Antibody variants against the putative alkaline shock family protein YloU

The surface this antibody Fv covers on YloU from Nonomuraea is built mainly of strands, with adjoining loops and part of a helix. It is rich in arginine, with several acidic residues alongside. All structures and binding effects described here are computed, and however plausible, none has been measured.

The target sequence is: MTLPAHGVLIPAQRIPAEQRGRTRIEDRVVSSIALQAANEVEQVREVLHRRSPAARVDGDLTTIRVDVALDYPAPVRTIASEIRNHVARRVLELTGLEVAQVDVRVTSLEVRS

The starting design is: VH: QVQLQESGPGLVKPSETLSLTCTVSGFSDDEDDFHWVRQAPGKGLEWLGVIELTGTTNYNTPFTSRLTISVDTSKNQFSLKLSSVTAADTAVYYCARTTFLGDWHWGQGTLVTVSS VL: EIVLTQSPDFQSVTPKEKVTITCRASQSIGMVLHWYQQKPDQSPKLLIKHVKRLASGIPSRFSGSGSGTDFTLTINSLEAEDAATYYCQQTYDLPITFGQGTKLEIK

Predicted starting complex, target first:
Amino acid sequence: MTLPAHGVLIPAQRIPAEQRGRTRIEDRVVSSIALQAANEVEQVREVLHRRSPAARVDGDLTTIRVDVALDYPAPVRTIASEIRNHVARRVLELTGLEVAQVDVRVTSLEVRS
Amino acid sequence: QVQLQESGPGLVKPSETLSLTCTVSGFSDDEDDFHWVRQAPGKGLEWLGVIELTGTTNYNTPFTSRLTISVDTSKNQFSLKLSSVTAADTAVYYCARTTFLGDWHWGQGTLVTVSS
Amino acid sequence: EIVLTQSPDFQSVTPKEKVTITCRASQSIGMVLHWYQQKPDQSPKLLIKHVKRLASGIPSRFSGSGSGTDFTLTINSLEAEDAATYYCQQTYDLPITFGQGTKLEIK
């Protein structure tokens, strides 16, 4: 697994009001990687962006929060653990940052029809 | 600088509802979560639950049928209600705020005694 | 539910000596382990977050180590003011849990 060449590091041009004073390029890059990694887990129906940014970087350490909707029925604890592990692995591989914590919140379970 | 203060009755009768309020002063980020933790006299710390400013809650399993945590953002307050109390619910109750980077800021705690 | 077991339950230590307190988790929690100090009649005070990161204002004589299931809090050169009960806490998964505590006294 490798980072795309230079395409993921985009400087912030505008900062939404709710992110004012806290958004950094590192936070945005790690957030993008984390959200994409969460979306790669099979039973994840949707990755939500309610808690923006999804990551904060403090030196060589990062903490991550992701919100997801899952397909129902799902073993929620198992899927949450899979998301947590996959996100942590992908962030470490792509950025070299130590991932202190990945909080996964399952906001909904959606029934197939 | 964020400060938290618990308030509420110190004495509650068995079978009644324990009700506490935590008032948050100082700076507050929209990303913070708010917790209730209790400590029975001479015992360890027990997490009760958490609320986000959106109103989303998660409760510790033994309390899911008795516990309600709510938030009033217009007053910078969040609250705890614990119904059907017994002597086993006698404890110091703490409110706490957590930040995205994992800092925990605690109130000073308030003792609630459940007694006839 | 993740159980945290601390050792020892109680320790009486001479000032200026090194103190080690351990915490063992019932399953791997990565680095999502934190340490608190609590003095009588006071709220818990965060010492260390994520195993090794000192909280703001905490003296450098406090340090932490470990990962996975085994974690250690170390106090190098104990001060009289360090007499307290120490708790580990995990926030890896809900419910949030604490160790049973280690009471540290000064001889």
């Amino acid at each position: 697994m490798t980072l795309p060449a230079h395409g993921v590091l985009i400087p912030a041009q505008r900062i939404p009001a709710e992110q004012r004073g806290r958004t950094r390029i590192e936070d945005r890059v790690v957030s993008s990687i984390a959200l994409q990694a969460a979306n790669e887990v099979e039973q994840v129906r949707e990755v939500l962006h309610r808690r923006s940014p999804a990551a904060r970087v403090d030196g060589d350490l990062t903490t991550i929060r992701v919100d997801v909707a899952l397909d129902y029925p799902a073993p929620v604890r198992t899927i949450a653990s899979e998301i947590r592990n996959h996100v942590a692995r992908r962030v470490l591989e792509l950025t070299g940052l130590e991932v202190a914590q990945v909080d996964v919140r399952v906001t909904s379970l959606e029934v197939r029809s | 600088q964020v400060q938290l203060q618990e308030s509420g009755p110190g004495l509650v009768k068995p079978s009644e509802t324990l009700s506490l309020t935590c008032t948050v002063s100082g700076f507050s980020d929209d990303e913070d979560d708010f917790h209730w933790v209790r400590q029975a006299p001479g015992k360890g710390l027990e997490w009760l639950g958490v609320i986000e400013l959106t109103g989303t809650t998660n409760y510790n399993t033994p309390f899911t049928s008795r516990l309600t945590i709510s938030v009033d953002t217009s007053k910078n307050q969040f609250s705890l209600k614990l119904s059907s109390v017994t002597a086993a619910d006698t404890a110091v109750y703490y409110c706490a705020r957590t930040t995205f980077l994992g800092d925990w800021h605690w109130g000073q705690g308030t003792l609630v005694t459940v007694s006839s | 539910e993740i159980v945290l077991t601390q050792s020892p339950d109680f320790q009486s230590v001479t000032p200026k000596e090194k103190v080690t307190i351990t915490c063992r988790a019932s399953q791997s929690i990565g680095m999502v382990l934190h340490w608190y100090q609590q003095k009588p009649d006071q709220s818990p005070k965060l010492l260390i977050k994520h195993v090794k990161r000192l909280a703001s204002g905490i003296p450098s004589r406090f340090s932490g180590s470990g990962s996975g299931t085994d974690f250690t809090l170390t106090i190098n050169s104990l001060e009289a003011e360090d007499a307290a009960t120490y708790y580990c806490q995990q926030t890896y998964d809900l419910p949030i849990t604490f160790g049973q505590g280690t009471k540290l006294e000064i001889k």

Residues are numbered sequentially along each chain, without an antibody numbering scheme. Each mutant is made from the best design so far and compared with it.

Frankly, are heavy-chain Asp29→Glu and Phe100→Ser, with light-chain Leu94→Glu, bad news for binding? Yes, predicted binding suffers greatly, and the starting design stays. Heavy-chain Phe100 lies against target residues 54 to 56 and 63 to 65, while heavy-chain Asp29 pairs with target Arg22. Serine probably cannot fill the ring's place, but the mutant has no reliable pose in which to check this.

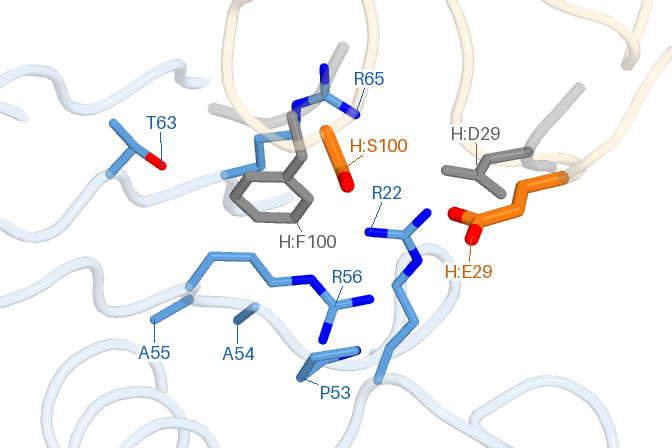
Heavy-chain Phe100→Ser and Asp29→Glu are laid onto the earlier pose, with old side chains gray, new ones orange and target residues, including Arg22, Arg56 and Arg65, blue. Dashes in these pictures mark polar contacts in a single prediction; some don't hold up in repeat predictions, and the text doesn't count them.

Do heavy-chain Asp33→Ile and Leu101→Glu, with light-chain Tyr92→Pro, compromise binding? Yes, severely in the prediction, which finds no convincing placement. Heavy-chain Asp33 normally forms a salt bridge with target Arg65, and light-chain Tyr92 hydrogen-bonds to target Arg84. Heavy-chain Leu101 rests against target Arg56 and Asp58, and that aspartate might repel a glutamate. Any of these changes could be responsible.

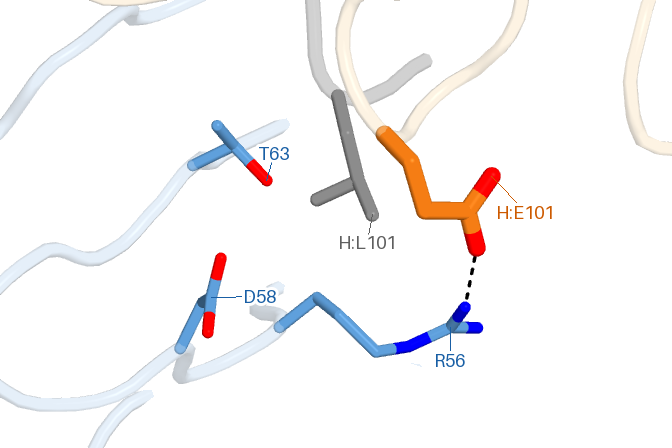
Heavy-chain Leu101→Glu is shown with target Arg56, Asp58 and Thr63.

Is the effect of heavy-chain Ser28→Val and Glu52→Trp on affinity positive, negative or null? Positive, as modelled, and both are carried forward. Heavy-chain Trp52 lies against target Arg105 in place of a salt bridge, a pairing that can suit an aromatic ring, while heavy-chain Val28 grazes target Leu9. The antibody also shifts, so that heavy-chain Glu31 trades target Arg56 for Arg50 and Arg65. Neither substitution can be credited alone.

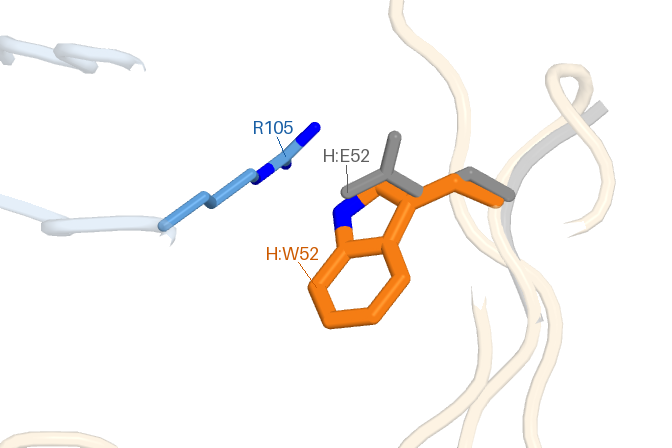
Heavy-chain Glu52→Trp is shown beside target Arg105, with the old binder laid onto the new pose.

Do heavy-chain Val28→Tyr and Trp52→Gln, with light-chain Val32→Leu, leave binding better or worse than in the best design so far? Worse, by prediction. Heavy-chain Tyr28 gains packing and backbone hydrogen bonds along target residues 12 to 15, but the pose moves and the light chain loses hydrogen bonds to target Gln101 and Arg84. The new contacts apparently do not repay those losses.

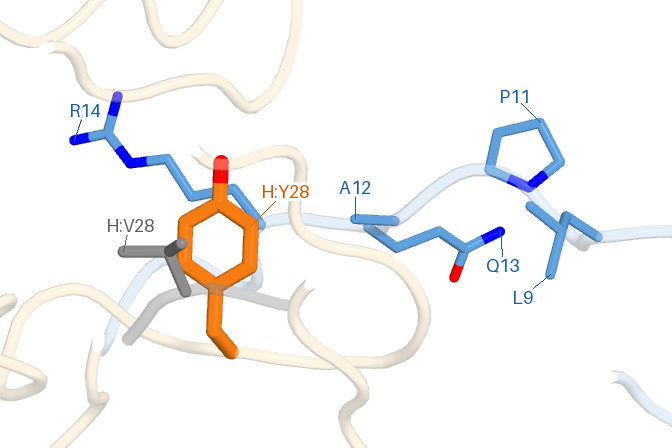
Heavy-chain Val28→Tyr is shown with target Ala12, Gln13 and Arg14.

Is binding lower or higher after heavy-chain Glu31→Asp with light-chain Arg53→Lys and Leu94→Thr? Neither: computed binding is essentially the same, and the mutant is not kept. Heavy-chain Asp31 still pairs with target Arg50 and swaps a salt bridge to Arg65 for one to Arg56. Light-chain Lys53 holds target Asp58 but releases Asp60 and Leu61. Preserving both charges may be what makes these exchanges tolerable.

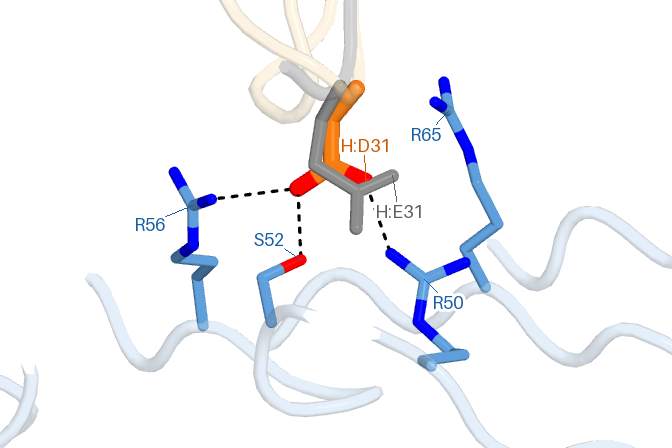
Heavy-chain Glu31→Asp is shown among target Arg50, Ser52, Arg56 and Arg65.

Is heavy-chain Phe27→Trp, with light-chain His34→Gln and Leu94→Trp, bad news for binding? Yes, modelled binding suffers. The ring at heavy-chain position 27 moves from target Ile15 to Gln13. In the altered pose, heavy-chain Asp33 approaches the like charge of target Asp103, and light-chain Tyr92 loses a hydrogen bond to target Arg84, so the cost may arise away from the substituted sites.

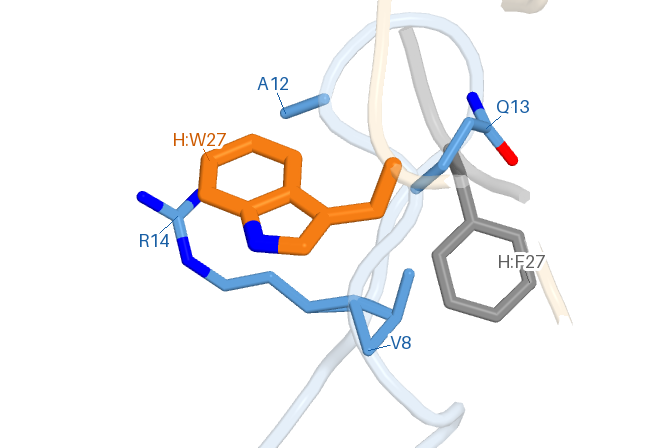
Heavy-chain Phe27→Trp is shown near target Ala12 and Gln13, with the old binder laid onto the new pose.

Is binding compromised by heavy-chain Asp29→Trp, Trp52→Tyr and Phe100→Tyr? Yes, it is predicted to be far weaker, and no trustworthy pose emerges. Heavy-chain Phe100 nestles against the target's strands, where an added hydroxyl may fit poorly. Heavy-chain Asp29 only brushes target Arg56, but replacing an acid with a bulky ring could matter too.

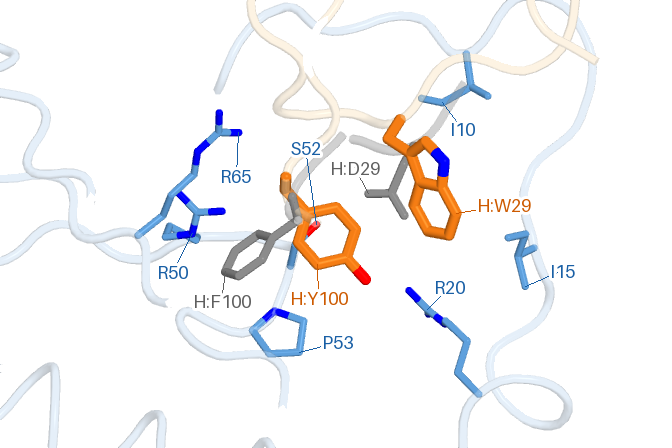
Heavy-chain Phe100→Tyr and Asp29→Trp are shown with target residues including Ile15, Arg50 and Arg65.

Do heavy-chain Asp30→Tyr, Asp33→Trp and Phe100→Trp have a positive, negative or null effect on affinity? Strongly negative, as computed, with the antibody's placement left uncertain. Heavy-chain Asp33 pairs with target Arg65 and Arg105 in the best design so far, and tryptophan cannot make those salt bridges. Enlarging all three side chains may also crowd the interface.

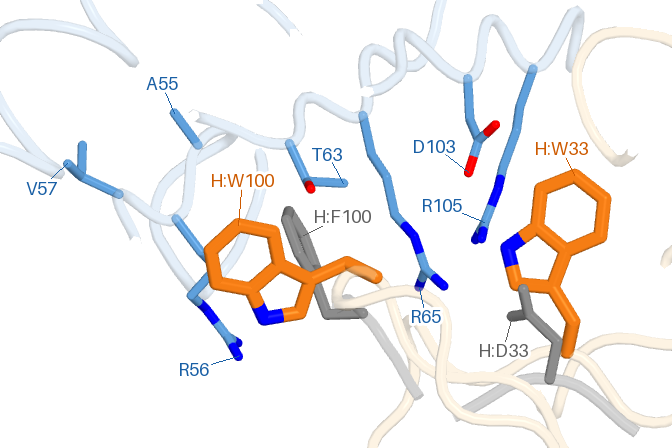
Heavy-chain Phe100→Trp and Asp33→Trp are laid onto the earlier pose beside target Arg56, Arg65, Asp103 and Arg105.

Does the antibody bind better or worse with heavy-chain Phe27→Glu and Phe100→Ile plus light-chain Arg53→Trp? Neither: predicted binding looks about equal, and the best design so far stands. Heavy-chain Ile100 still covers target Ala55, Arg56 and Arg65, suggesting that a nonpolar side chain can serve without a ring. Light-chain Trp53 gives up salt bridges but hydrogen-bonds to target Asp60 and leans on Leu61. Heavy-chain Glu27 finds no lasting partner.

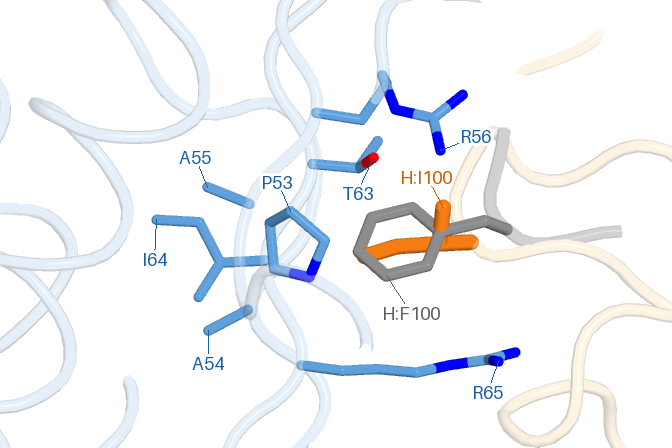
Heavy-chain Phe100→Ile is shown with target Ala55, Arg56, Thr63 and Arg65.

Is binding lower or higher after heavy-chain Asp30→Tyr with light-chain His50→Ser and Tyr92→Asp? Much lower, according to the prediction, which yields no dependable pose. Light-chain His50 ordinarily touches target Ala100 and hydrogen-bonds to Gln101, while light-chain Tyr92 holds target Arg84. Shortening both probably undermines the light chain's footing, though the heavy-chain substitution may contribute.

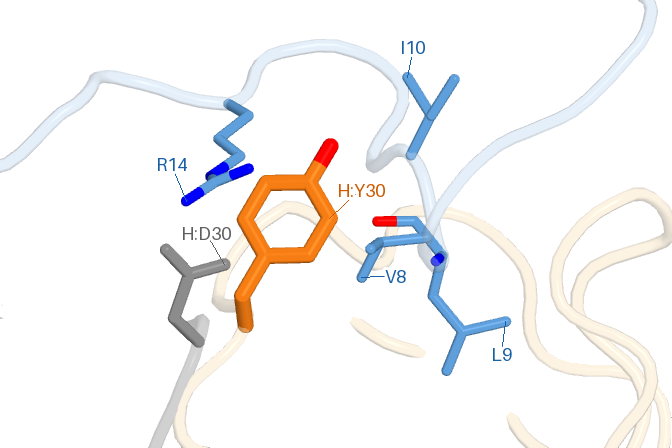
Heavy-chain Asp30→Tyr is laid onto the earlier pose near target Val8, Leu9, Ile10 and Arg14.

Are heavy-chain Asp30→Phe and light-chain Tyr92→Ala bad news for binding? Yes, it is expected to weaken. Heavy-chain Phe30 gains a contact with target Arg51, but light-chain Ala92 keeps none of the tyrosine's packing or hydrogen bonding with target Arg84. The loss seems to outweigh the gain.

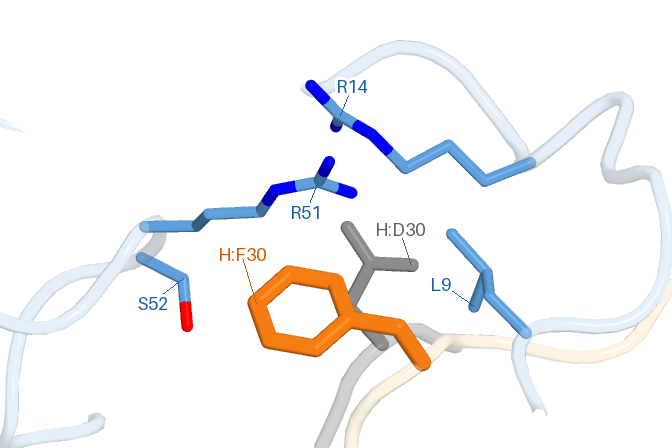
Heavy-chain Asp30→Phe is shown with target Leu9, Arg14, Arg51 and Ser52.

Do heavy-chain Asp30→Thr and Trp52→Tyr, with light-chain Pro95→Ser, compromise binding? Yes, modelled binding declines. Heavy-chain Tyr52 still lies against target Arg105 and also reaches Thr107, but the pose changes and light-chain Thr91 loses its backbone hydrogen bond to target Gln101. Removing the proline might loosen that light-chain loop.

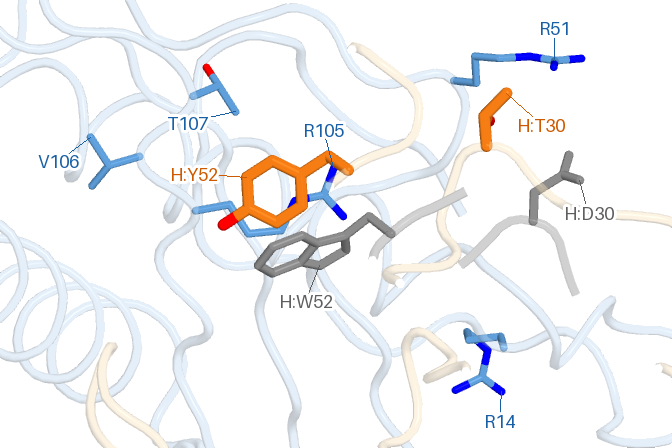
Heavy-chain Trp52→Tyr and Asp30→Thr are shown with target Arg51, Arg105 and Thr107.

Is the effect of heavy-chain Gly26→Phe and Trp52→Glu, with light-chain Tyr92→Glu, positive, negative or null? Negative, with a large fall in predicted affinity. Both glutamates find salt bridges, the heavy chain's to target Arg105 and the light chain's to target Arg84, so the contacts hardly explain so large a drop. The tyrosine's packing may be missed, or heavy-chain Phe26, which makes no stable contact, may strain a loop that needs glycine.

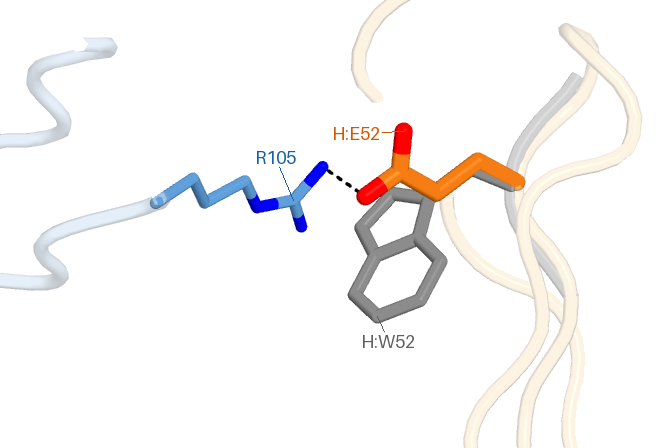
Heavy-chain Trp52→Glu is shown beside target Arg105, with the old binder laid onto the new pose.

Do heavy-chain Glu31→Asp, Trp52→Glu and Thr98→Gln leave binding better or worse? Better, as computed, and this mutant becomes the best design so far. Heavy-chain Asp31 pairs with target Arg56, and the restored heavy-chain Glu52 with target Arg105. As the antibody resettles, heavy-chain Leu101 regains target Arg56 and light-chain Arg53 regains target Glu98. Heavy-chain Gln98 has no consistent target contact but could act indirectly. The result suggests that heavy-chain Glu52 alone does not account for the previous mutant's fall.

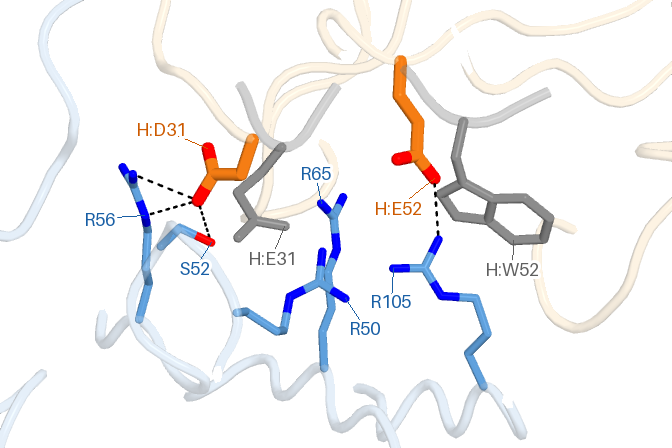
Heavy-chain Glu31→Asp and Trp52→Glu are shown with target Ser52, Arg56, Arg65 and Arg105.

Is binding lower or higher after heavy-chain Phe100→Ser with light-chain Met31→Asn and Lys52→Asn? Far lower in the prediction, without a credible pose. The mutant removes the phenylalanine that covers the target's strands and the lysine that pairs with target Glu98. Serine at heavy-chain position 100 again accompanies a steep decline, which points to a need for nonpolar bulk there.

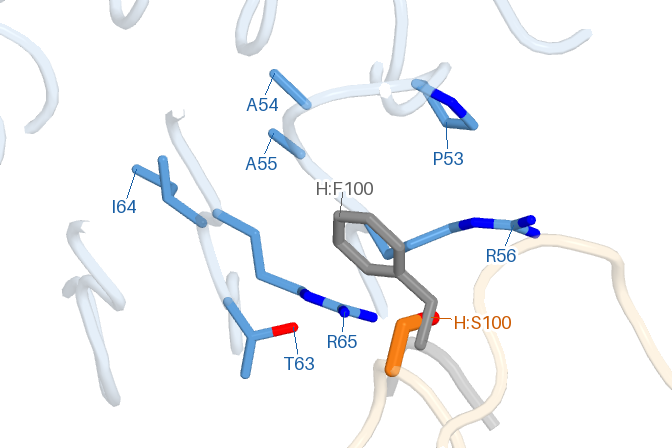
Heavy-chain Phe100→Ser is shown with target Ala55, Arg56, Thr63, Ile64 and Arg65.

Is heavy-chain Leu53→Met, with light-chain Val51→Ala and Ala55→Met, bad news for binding? No, it is good news: predicted binding rises, and all three are carried forward. Heavy-chain position 53 exchanges packing against target Arg14 for a glancing contact with His6, and neither light-chain site steadily engages the target. These contacts explain little, though the shifted pose gives light-chain Asp93 a salt bridge to target Arg77, which may help.

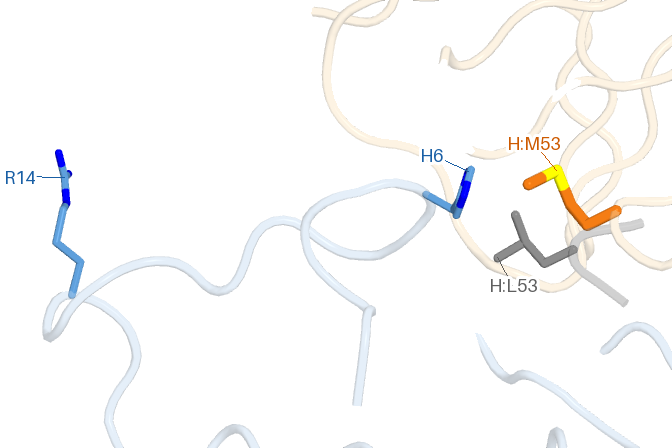
Heavy-chain Leu53→Met is shown with target His6 and Arg14.

Do heavy-chain Asp31→Glu and Phe100→Met compromise binding? Yes, computed binding is weaker. Heavy-chain Glu31 keeps the salt bridge to target Arg56 but no longer rests on Ser52, while heavy-chain Met100 trades packing against target Thr63 for Ala54. Both replacements are more flexible and may cost more to hold in place.

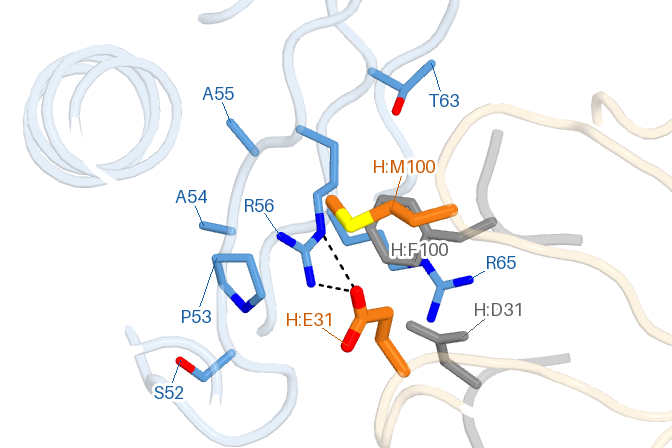
Heavy-chain Phe100→Met and Asp31→Glu are shown with target Ser52, Ala54, Arg56, Thr63 and Arg65.

Is the effect of heavy-chain Val28→Trp and Asp29→Trp, with light-chain Lys49→Trp, positive, negative or null? Sharply negative for predicted affinity, and the pose is unresolved. In the best design so far, heavy-chain Val28 bonds backbone to backbone with target Val8, and heavy-chain Asp29 pairs with target Arg56. Adjacent tryptophans could disrupt both interactions, while the light-chain framework substitution might disturb the antibody itself.

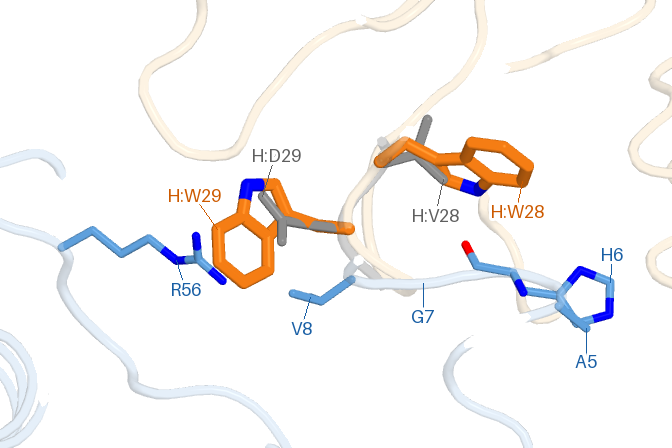
Heavy-chain Asp29→Trp and Val28→Trp are laid onto the earlier pose near target His6, Val8 and Arg56.

The best design overall carries heavy-chain Ser28→Val, Glu31→Asp, Leu53→Met and Thr98→Gln, with light-chain Val51→Ala and Ala55→Met. It is predicted to bind far better than the start, and its interface is modelled with confidence.

Its sequence is: VH: QVQLQESGPGLVKPSETLSLTCTVSGFVDDDDDFHWVRQAPGKGLEWLGVIEMTGTTNYNTPFTSRLTISVDTSKNQFSLKLSSVTAADTAVYYCARQTFLGDWHWGQGTLVTVSS VL: EIVLTQSPDFQSVTPKEKVTITCRASQSIGMVLHWYQQKPDQSPKLLIKHAKRLMSGIPSRFSGSGSGTDFTLTINSLEAEDAATYYCQQTYDLPITFGQGTKLEIK

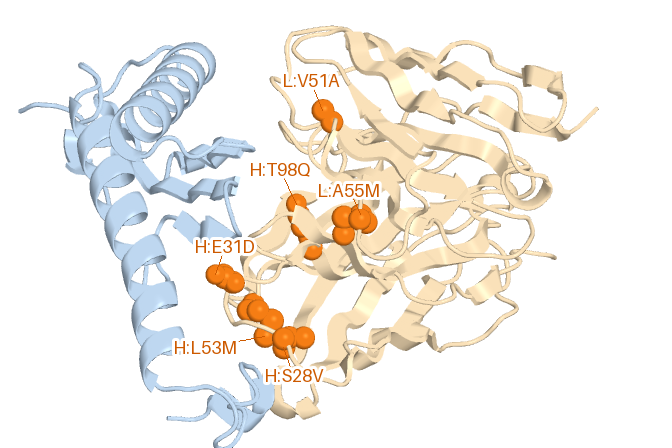
The whole complex shows the target in pale blue, the antibody in pale orange and side chains that differ from the start as orange spheres.

What does this target want from a binder? The predictions favor nonpolar packing on its strands, surrounded by matched charges. Heavy-chain Phe100 and Leu101 supply the packing, and acids at heavy-chain positions 29, 31, 33 and 52 meet target Arg56, Arg65 and Arg105. Heavy-chain Ile100 and Trp52 appear workable in some combinations. On the other side, light-chain Lys52 and Arg53 offer positive charge to target Glu98 and Asp60, light-chain His50 and Thr91 hydrogen-bond to target Gln101, and light-chain Tyr92 and Asp93 engage target Arg84 and Arg77.

The predictions disfavor mutants that put serine, tyrosine, tryptophan or methionine at heavy-chain position 100, replace heavy-chain Asp33 or light-chain Tyr92, or add aromatic bulk at heavy-chain positions 26 to 30. Since the substitutions come in groups, each of these warnings is an inference. Overall, the predictions favor keeping both chains seated on the target over adding a contact at the edge.